# Design review: a minibinder against a glycoside hydrolase family 108 protein

The starting design was a 63-residue minibinder that laid two helices against a glycoside hydrolase family 108 protein from Catalimonadaceae. All structures and binding outcomes here came from computation, not experiment.

Target: MSFETAYNHLMQFEGNYAHVKGDMGGETYKGIARRYHPHWSGWATIDEYKIKHGPLKRNHYIPDPELDQKVKAFYLANYWHEIYCSKIADERVAHLMFDFYVHSGHVGMKIVQRCVNQLLDRDVLKIDGIVGKITLNWINKIPGELLHDLIKERRRDFLEGLASRPGQSKFLKGWMRRVDSFPTLTDEAGSWV

Starting design: MRDFDDLDEEELEDFYNMIFRAMHPDMDDEEYEESSDNLEELFQDFMEFLDEFDDDRDDDDRR

Predicted structure:
Amino acid sequence: MSFETAYNHLMQFEGNYAHVKGDMGGETYKGIARRYHPHWSGWATIDEYKIKHGPLKRNHYIPDPELDQKVKAFYLANYWHEIYCSKIADERVAHLMFDFYVHSGHVGMKIVQRCVNQLLDRDVLKIDGIVGKITLNWINKIPGELLHDLIKERRRDFLEGLASRPGQSKFLKGWMRRVDSFPTLTDEAGSWV
Amino acid sequence: MRDFDDLDEEELEDFYNMIFRAMHPDMDDEEYEESSDNLEELFQDFMEFLDEFDDDRDDDDRR
Repeated sequence: MSFETAYNHLMQFEGNYAHVKGDMGGETYKGIARRYHPHWSGWATIDEYKIKHGPLKRNHYIPDPELDQKVKAFYLANYWHEIYCSKIADERVAHLMFDFYVHSGHVGMKIVQRCVNQLLDRDVLKIDGIVGKITLNWINKIPGELLHDLIKERRRDFLEGLASRPGQSKFLKGWMRRVDSFPTLTDEAGSWV
Repeated sequence: MRDFDDLDEEELEDFYNMIFRAMHPDMDDEEYEESSDNLEELFQDFMEFLDEFDDDRDDDDRR
């Protein structure tokens, strides 16, 4: 199943429990931030666990299969469905776009739209970060290997640009590990997998 | 230059997700705590980068 594979890939990069300090932070579990999703039903489960087991340390895994299912349902509804990943013809493009949307939100989807326009050498898409039917239709007309690899490289370029700023260079290693988890599909030499 | 109080909650979440995911388990605890303690400063710097990035990309400078 396409979502299952993309979700399992994503979960390799998401930590378990965290409590990020400051007004912008708060509790996060498997990448789901309470500050921005206070009504997610998983928080009731986490709160009950904390009552029973006390305060949680960084990266604590809560062994609760129902919580695991609530996490998965969250990513399916808020990310996979939101950008229509099931309607993307090339599964590898869908997986890269899913991960990019989870990680970089609308900024990531703007980069995807710029990649489409670049490959077509035409401004067929508005650069608004919203994956609608027009964006989806053009994605499905481009050879998936070409689109995949351009998105990957533009994601790399964006993150390298960000990492060149003071205070951001320490994140580069983590960002590149995630980008590089999506293998390049085109090989001009023709001899490598 | 945008003040981070001017962002809507969706924009704030996008910033949080990018920075938090860089603070993932591979980061050692000292570095993680430092980044957590300076989160607002990291957000402000990230917003400045995005304003520059969007200006360069807005209305197609791909020519």

From the first helix, Arg21 formed a salt bridge with target Glu14 and hydrogen bonds to target Tyr75 and the backbone of target Gly31 and Val102. The second helix set Phe49, Leu50 and Phe53 against target Phe158, while nearby acidic residues paired with target Arg165.

Residues belong to the binder unless marked as the target's. Each trial modified the parent, meaning the best design up to that point.

## Trial 1: Pro13 and Met42

With proline in place of Glu13 and methionine in place of Leu42, the variant was expected to bind more weakly than the parent. Glu13's hydrogen bond to target His37 disappeared, Met42 lacked leucine's contact with target Phe171, and the binder sat differently. Proline may have disturbed the first helix, though its effect was not isolated.

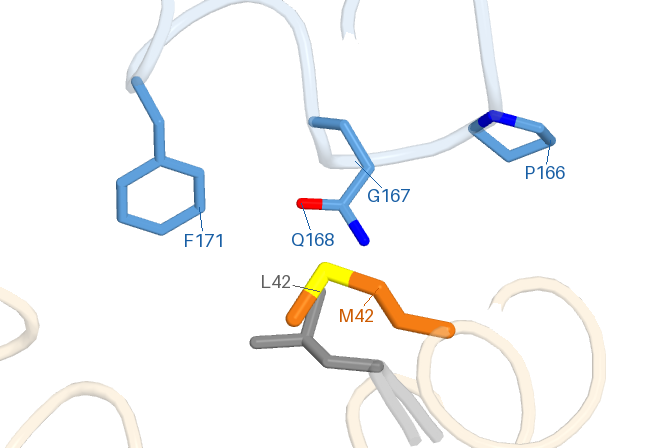
Methionine (orange) in place of Leu42 (gray), with target Gly167, Gln168 and Phe171 (blue). Throughout, dashed lines are the polar contacts of just the one model drawn; some don't hold up in repeat predictions, and the text doesn't count them.

## Trial 2: Tyr17 and Lys21

Tyrosine in place of Asn17 and lysine in place of Arg21: essentially no change in predicted binding. Lysine gave up arginine's polar network, but the binder shifted and Tyr17 met target Met24 and Tyr36, where asparagine had contributed little contact. The gains may have offset the losses. The parent was kept.

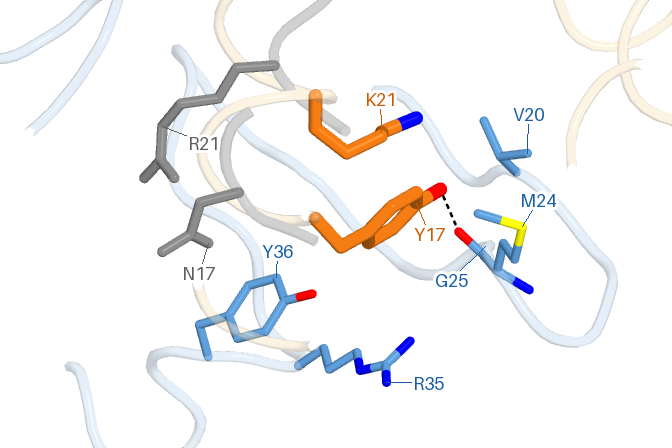
Lysine in place of Arg21 and tyrosine in place of Asn17 near target Val20, Met24 and Tyr36, with the old binder overlaid on the new pose.

## Trial 3: Tyr20, Gln31 and Leu48

This trial put tyrosine in place of Phe20, glutamine in place of Glu31 and leucine in place of Glu48. The prediction was reduced binding. Position 20 lost target Ala18, position 31 lost target Lys170, and Leu48 could not form a salt bridge with target Arg165. Removing acids beside these basic residues plausibly contributed.

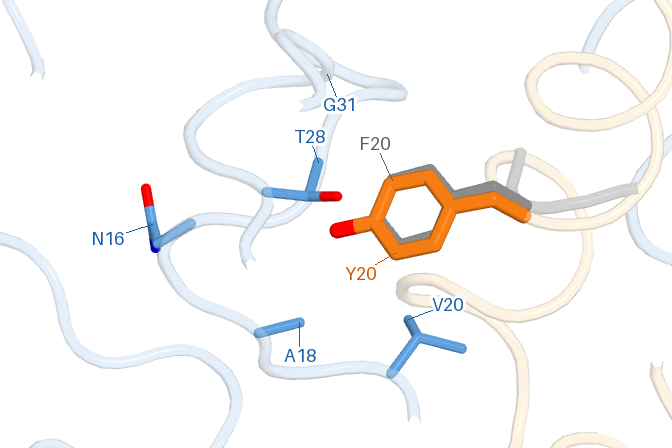
Tyrosine in place of Phe20, with target Ala18, Val20 and Thr28.

## Trial 4: His17, Asn42 and Leu43

With histidine in place of Asn17, asparagine in place of Leu42 and leucine in place of Phe43, binding was expected to be far weaker. In the parent, Leu42 had rested on target Phe171 and Phe43 on target Met24. The variant could not be placed reliably, so its contacts offered no explanation.

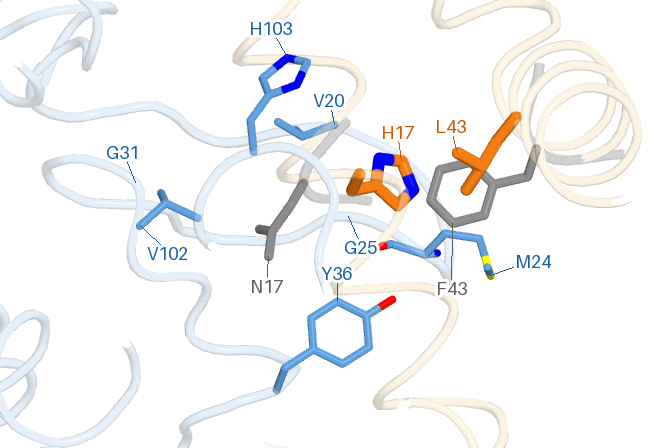
Histidine in place of Asn17 and leucine in place of Phe43 near target Met24, Tyr36 and His103, with the variant overlaid on the parent's pose.

## Trial 5: Leu29 and Glu60

Leucine in place of Asp29 and glutamate in place of Asp60: a worse predicted binder. Leucine forfeited the salt bridge to target Arg58. That loss probably outweighed any relief from position 60 no longer lying near the like-charged target Asp123.

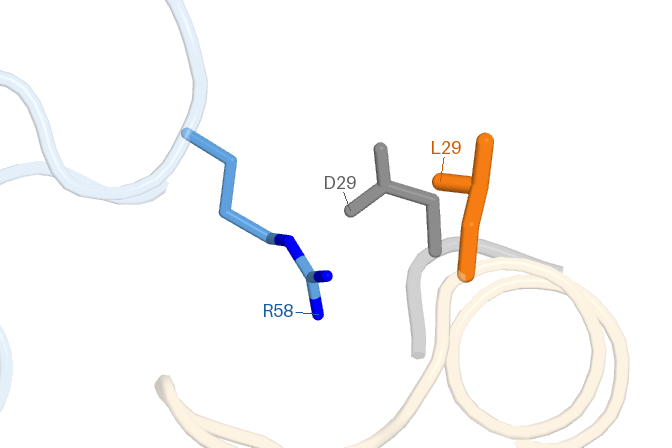
Leucine in place of Asp29, with target Arg58.

## Trial 6: Asn13, Gln42 and Trp49

Next came asparagine in place of Glu13, glutamine in place of Leu42 and tryptophan in place of Phe49. The prediction was sharply reduced binding. Phe49 had nestled against target Phe158, Gly161 and Leu162, where tryptophan might be too bulky. With three interface residues changed and no dependable model of the complex, the cause stayed unresolved.

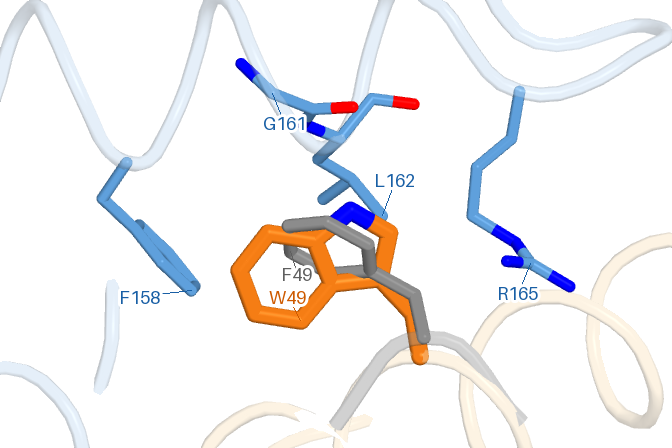
Tryptophan in place of Phe49, with target Phe158, Gly161, Leu162 and Arg165.

## Trial 7: Ala49 and Met53

A variant with alanine in place of Phe49 and methionine in place of Phe53 was expected to bind less tightly. Ala49 reached only target Arg165, while Met53 kept target Phe158 but lost target Ile111. Removing both rings likely left this hydrophobic patch poorly covered.

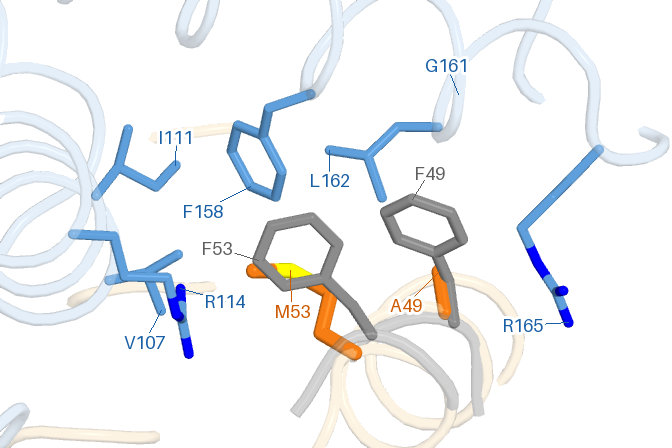
Alanine in place of Phe49 and methionine in place of Phe53, with target Ile111, Phe158, Leu162 and Arg165.

## Trial 8: Glu45 and Tyr53

Glutamate in place of Asp45 and tyrosine in place of Phe53: a better predicted binder. The longer acid kept the salt bridge to target Arg165 and reached target Pro166, though hydrogen bonding to target Arg165 and Gln168 was lost. Tyr53 preserved the ring's contacts with target Ile111 and Phe158. Neither replacement could be credited alone, and both were carried forward.

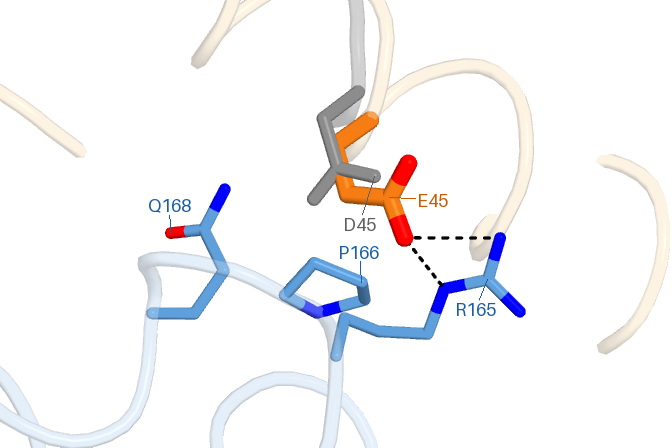
Glutamate in place of Asp45, with target Arg165, Pro166 and Gln168.

## Trial 9: Ala12, Ser28 and Val39

This trial combined alanine in place of Leu12, serine in place of Asp28 and valine in place of Leu39. The prediction was reduced binding. Ala12 lost target Met24, Val39 retained it, and position 28 still only grazed target Arg58. Smaller side chains may have thinned the packing around that methionine.

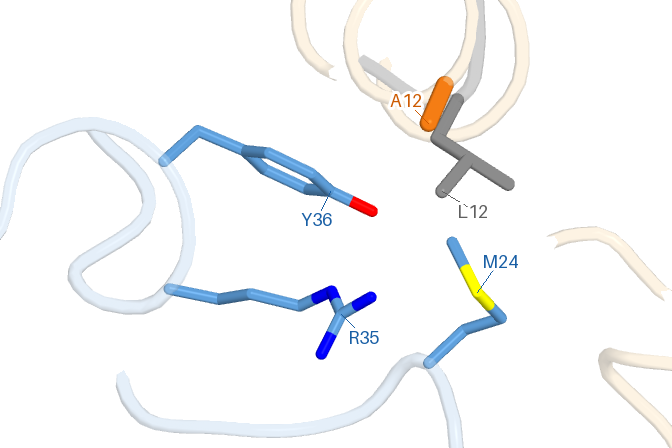
Alanine in place of Leu12, with target Met24, Arg35 and Tyr36.

## Trial 10: Tyr14, Asn22 and Lys28

With tyrosine in place of Asp14, asparagine in place of Ala22 and lysine in place of Asp28, weaker binding was expected. Tyr14 exchanged hydrogen bonds to target His106 for packing against target Ser104 and Val107. Asn22 lost target Phe171 but gained hydrogen bonds to target His103 and Trp175, which apparently did not compensate.

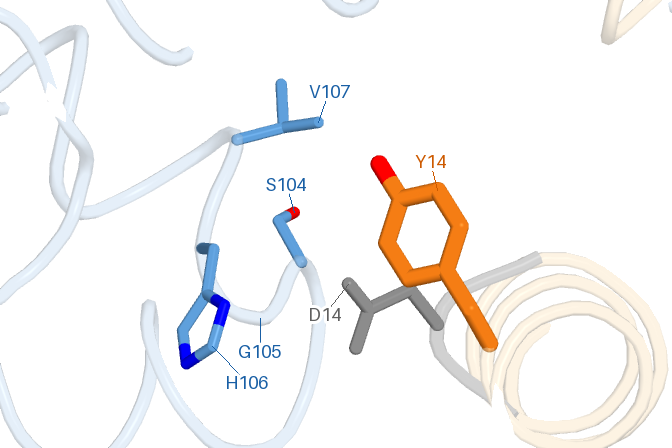
Tyrosine in place of Asp14, with target Ser104, His106 and Val107.

## Trial 11: Arg16 and Glu28

Arginine in place of Tyr16 and glutamate in place of Asp28: a poorer binder, as modelled. Tyrosine had lain against target Val20, Gly25, Ala33 and Tyr36. Arginine held on to target Tyr36 but brought positive charge close to target Arg35, a plausible penalty. Position 28 remained peripheral.

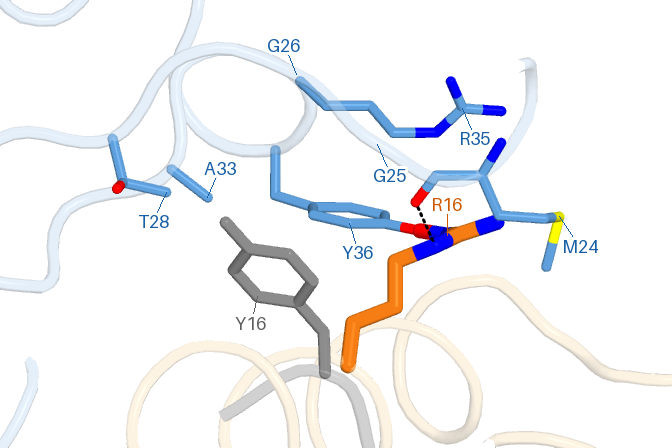
Arginine in place of Tyr16, with target Met24, Arg35 and Tyr36.

## Trial 12: Asn13 and Glu28

Here asparagine went in place of Glu13 and glutamate in place of Asp28. The prediction was reduced binding. Asn13 only brushed target Tyr36 and lost the hydrogen bond to target His37. Since Glu28 hardly engaged the target, the shorter, neutral side chain at 13 seemed the likelier cause.

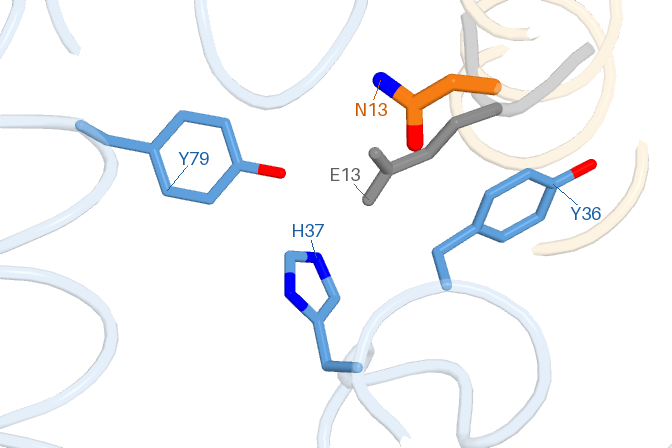
Asparagine in place of Glu13, with target Tyr36, His37 and Tyr79.

## Trial 13: Ile15, Leu19 and Glu25

With isoleucine in place of Phe15, leucine in place of Ile19 and glutamate in place of Pro25, the variant was expected to bind more tightly. Where proline had only skimmed the surface, Glu25 formed a salt bridge with target Arg178 and a hydrogen bond to target His103. It may also have eased repulsion between Arg21 and target Arg178. Leu19 gained target Phe171, while position 15 stayed off the interface. All three were carried forward, their separate contributions unknown.

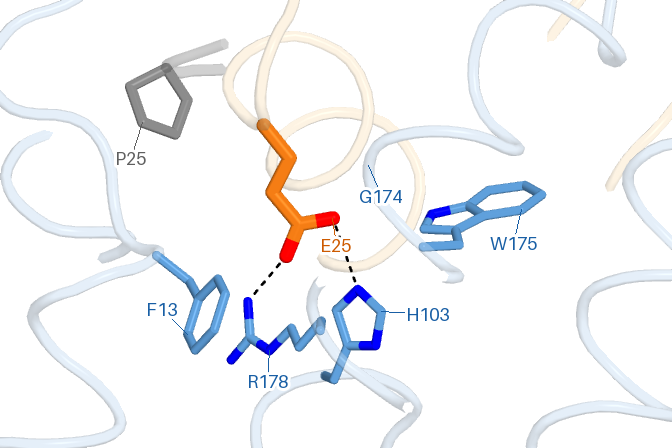
Glutamate in place of Pro25 near target His103, Trp175 and Arg178, with the old binder overlaid on the new pose.

## Trial 14: Gln24 and Leu27

Glutamine in place of His24 and leucine in place of Met27: a stronger predicted binder. Position 24 moved from target Ala18 to target Gly15. Leu27 stayed against target Lys170 and Phe171 but lost a backbone hydrogen bond to target Arg58. These contacts did not clearly explain the gain, although Glu10 also picked up a hydrogen bond to target His106. Both replacements were kept.

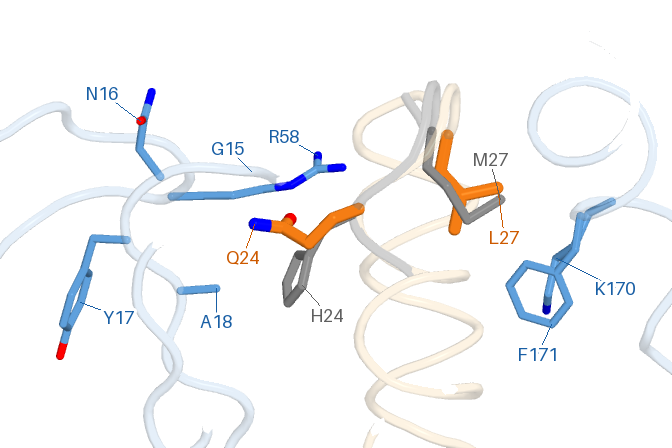
Leucine in place of Met27 and glutamine in place of His24, with target Gly15, Ala18, Lys170 and Phe171.

## Trial 15: Gln14 and Leu21

This trial put glutamine in place of Asp14 and leucine in place of Arg21. The prediction was greatly reduced binding. Leucine still touched target Glu14 but could supply neither arginine's salt bridge nor its hydrogen bonds. Gln14 left target His106 for the backbone of target Ser104. Disrupting both polar anchors together probably accounted for the large drop.

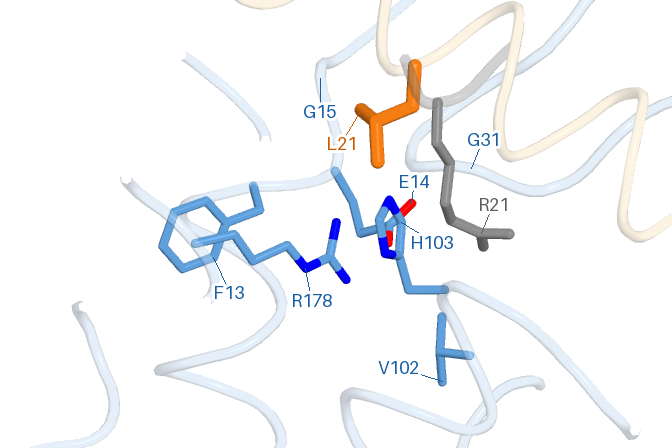
Leucine in place of Arg21, with target Glu14, Gly31, Val102 and His103.

## The resulting design and the target's preferences

The best design came from trial 14 and was predicted to bind far better than the start. It carried Ile15, Leu19, Gln24, Glu25, Leu27, Glu45 and Tyr53, and its interface was modelled with confidence.

Final design: MRDFDDLDEEELEDIYNMLFRAMQEDLDDEEYEESSDNLEELFQEFMEFLDEYDDDRDDDDRR

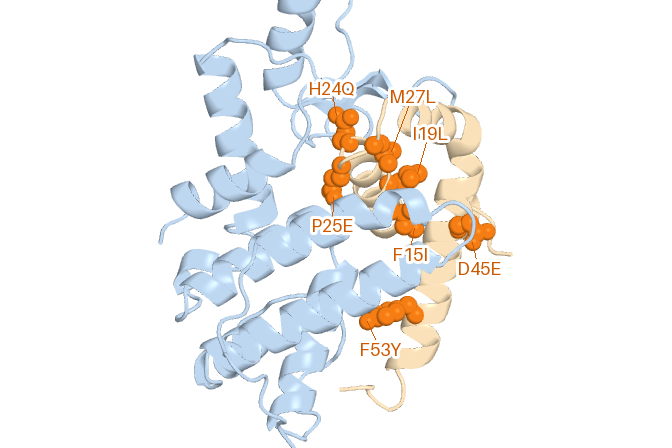
The final complex, with the target pale blue, the binder pale orange and side chains that differ from the start as orange spheres.

Because every trial combined replacements, preferences at single positions remained inferences. Along the first helix, the predictions favored Glu13 at target His37, Asp14 at target His106, an aromatic ring at 16 and Arg21 at target Glu14. Lysine at 21 was tolerated alongside Tyr17 in a shifted pose.

Elsewhere, they favored acids facing the target's arginines: position 25 for target Arg178, 29 for target Arg58, and 45 and 48 for target Arg165. Hydrophobic surfaces were best served by Phe49 and Tyr53 over target Phe158, leucines at 19, 27 and 42 around target Phe171, and sizeable nonpolar residues near target Met24.

The predictions argued against proline or asparagine at 13, positive charge at 16, leucine at 21, polar amides at 42, and much smaller or larger residues at 49. Overall, they favored preserving the polar anchors and aromatic packing while adding complementary charge beside them.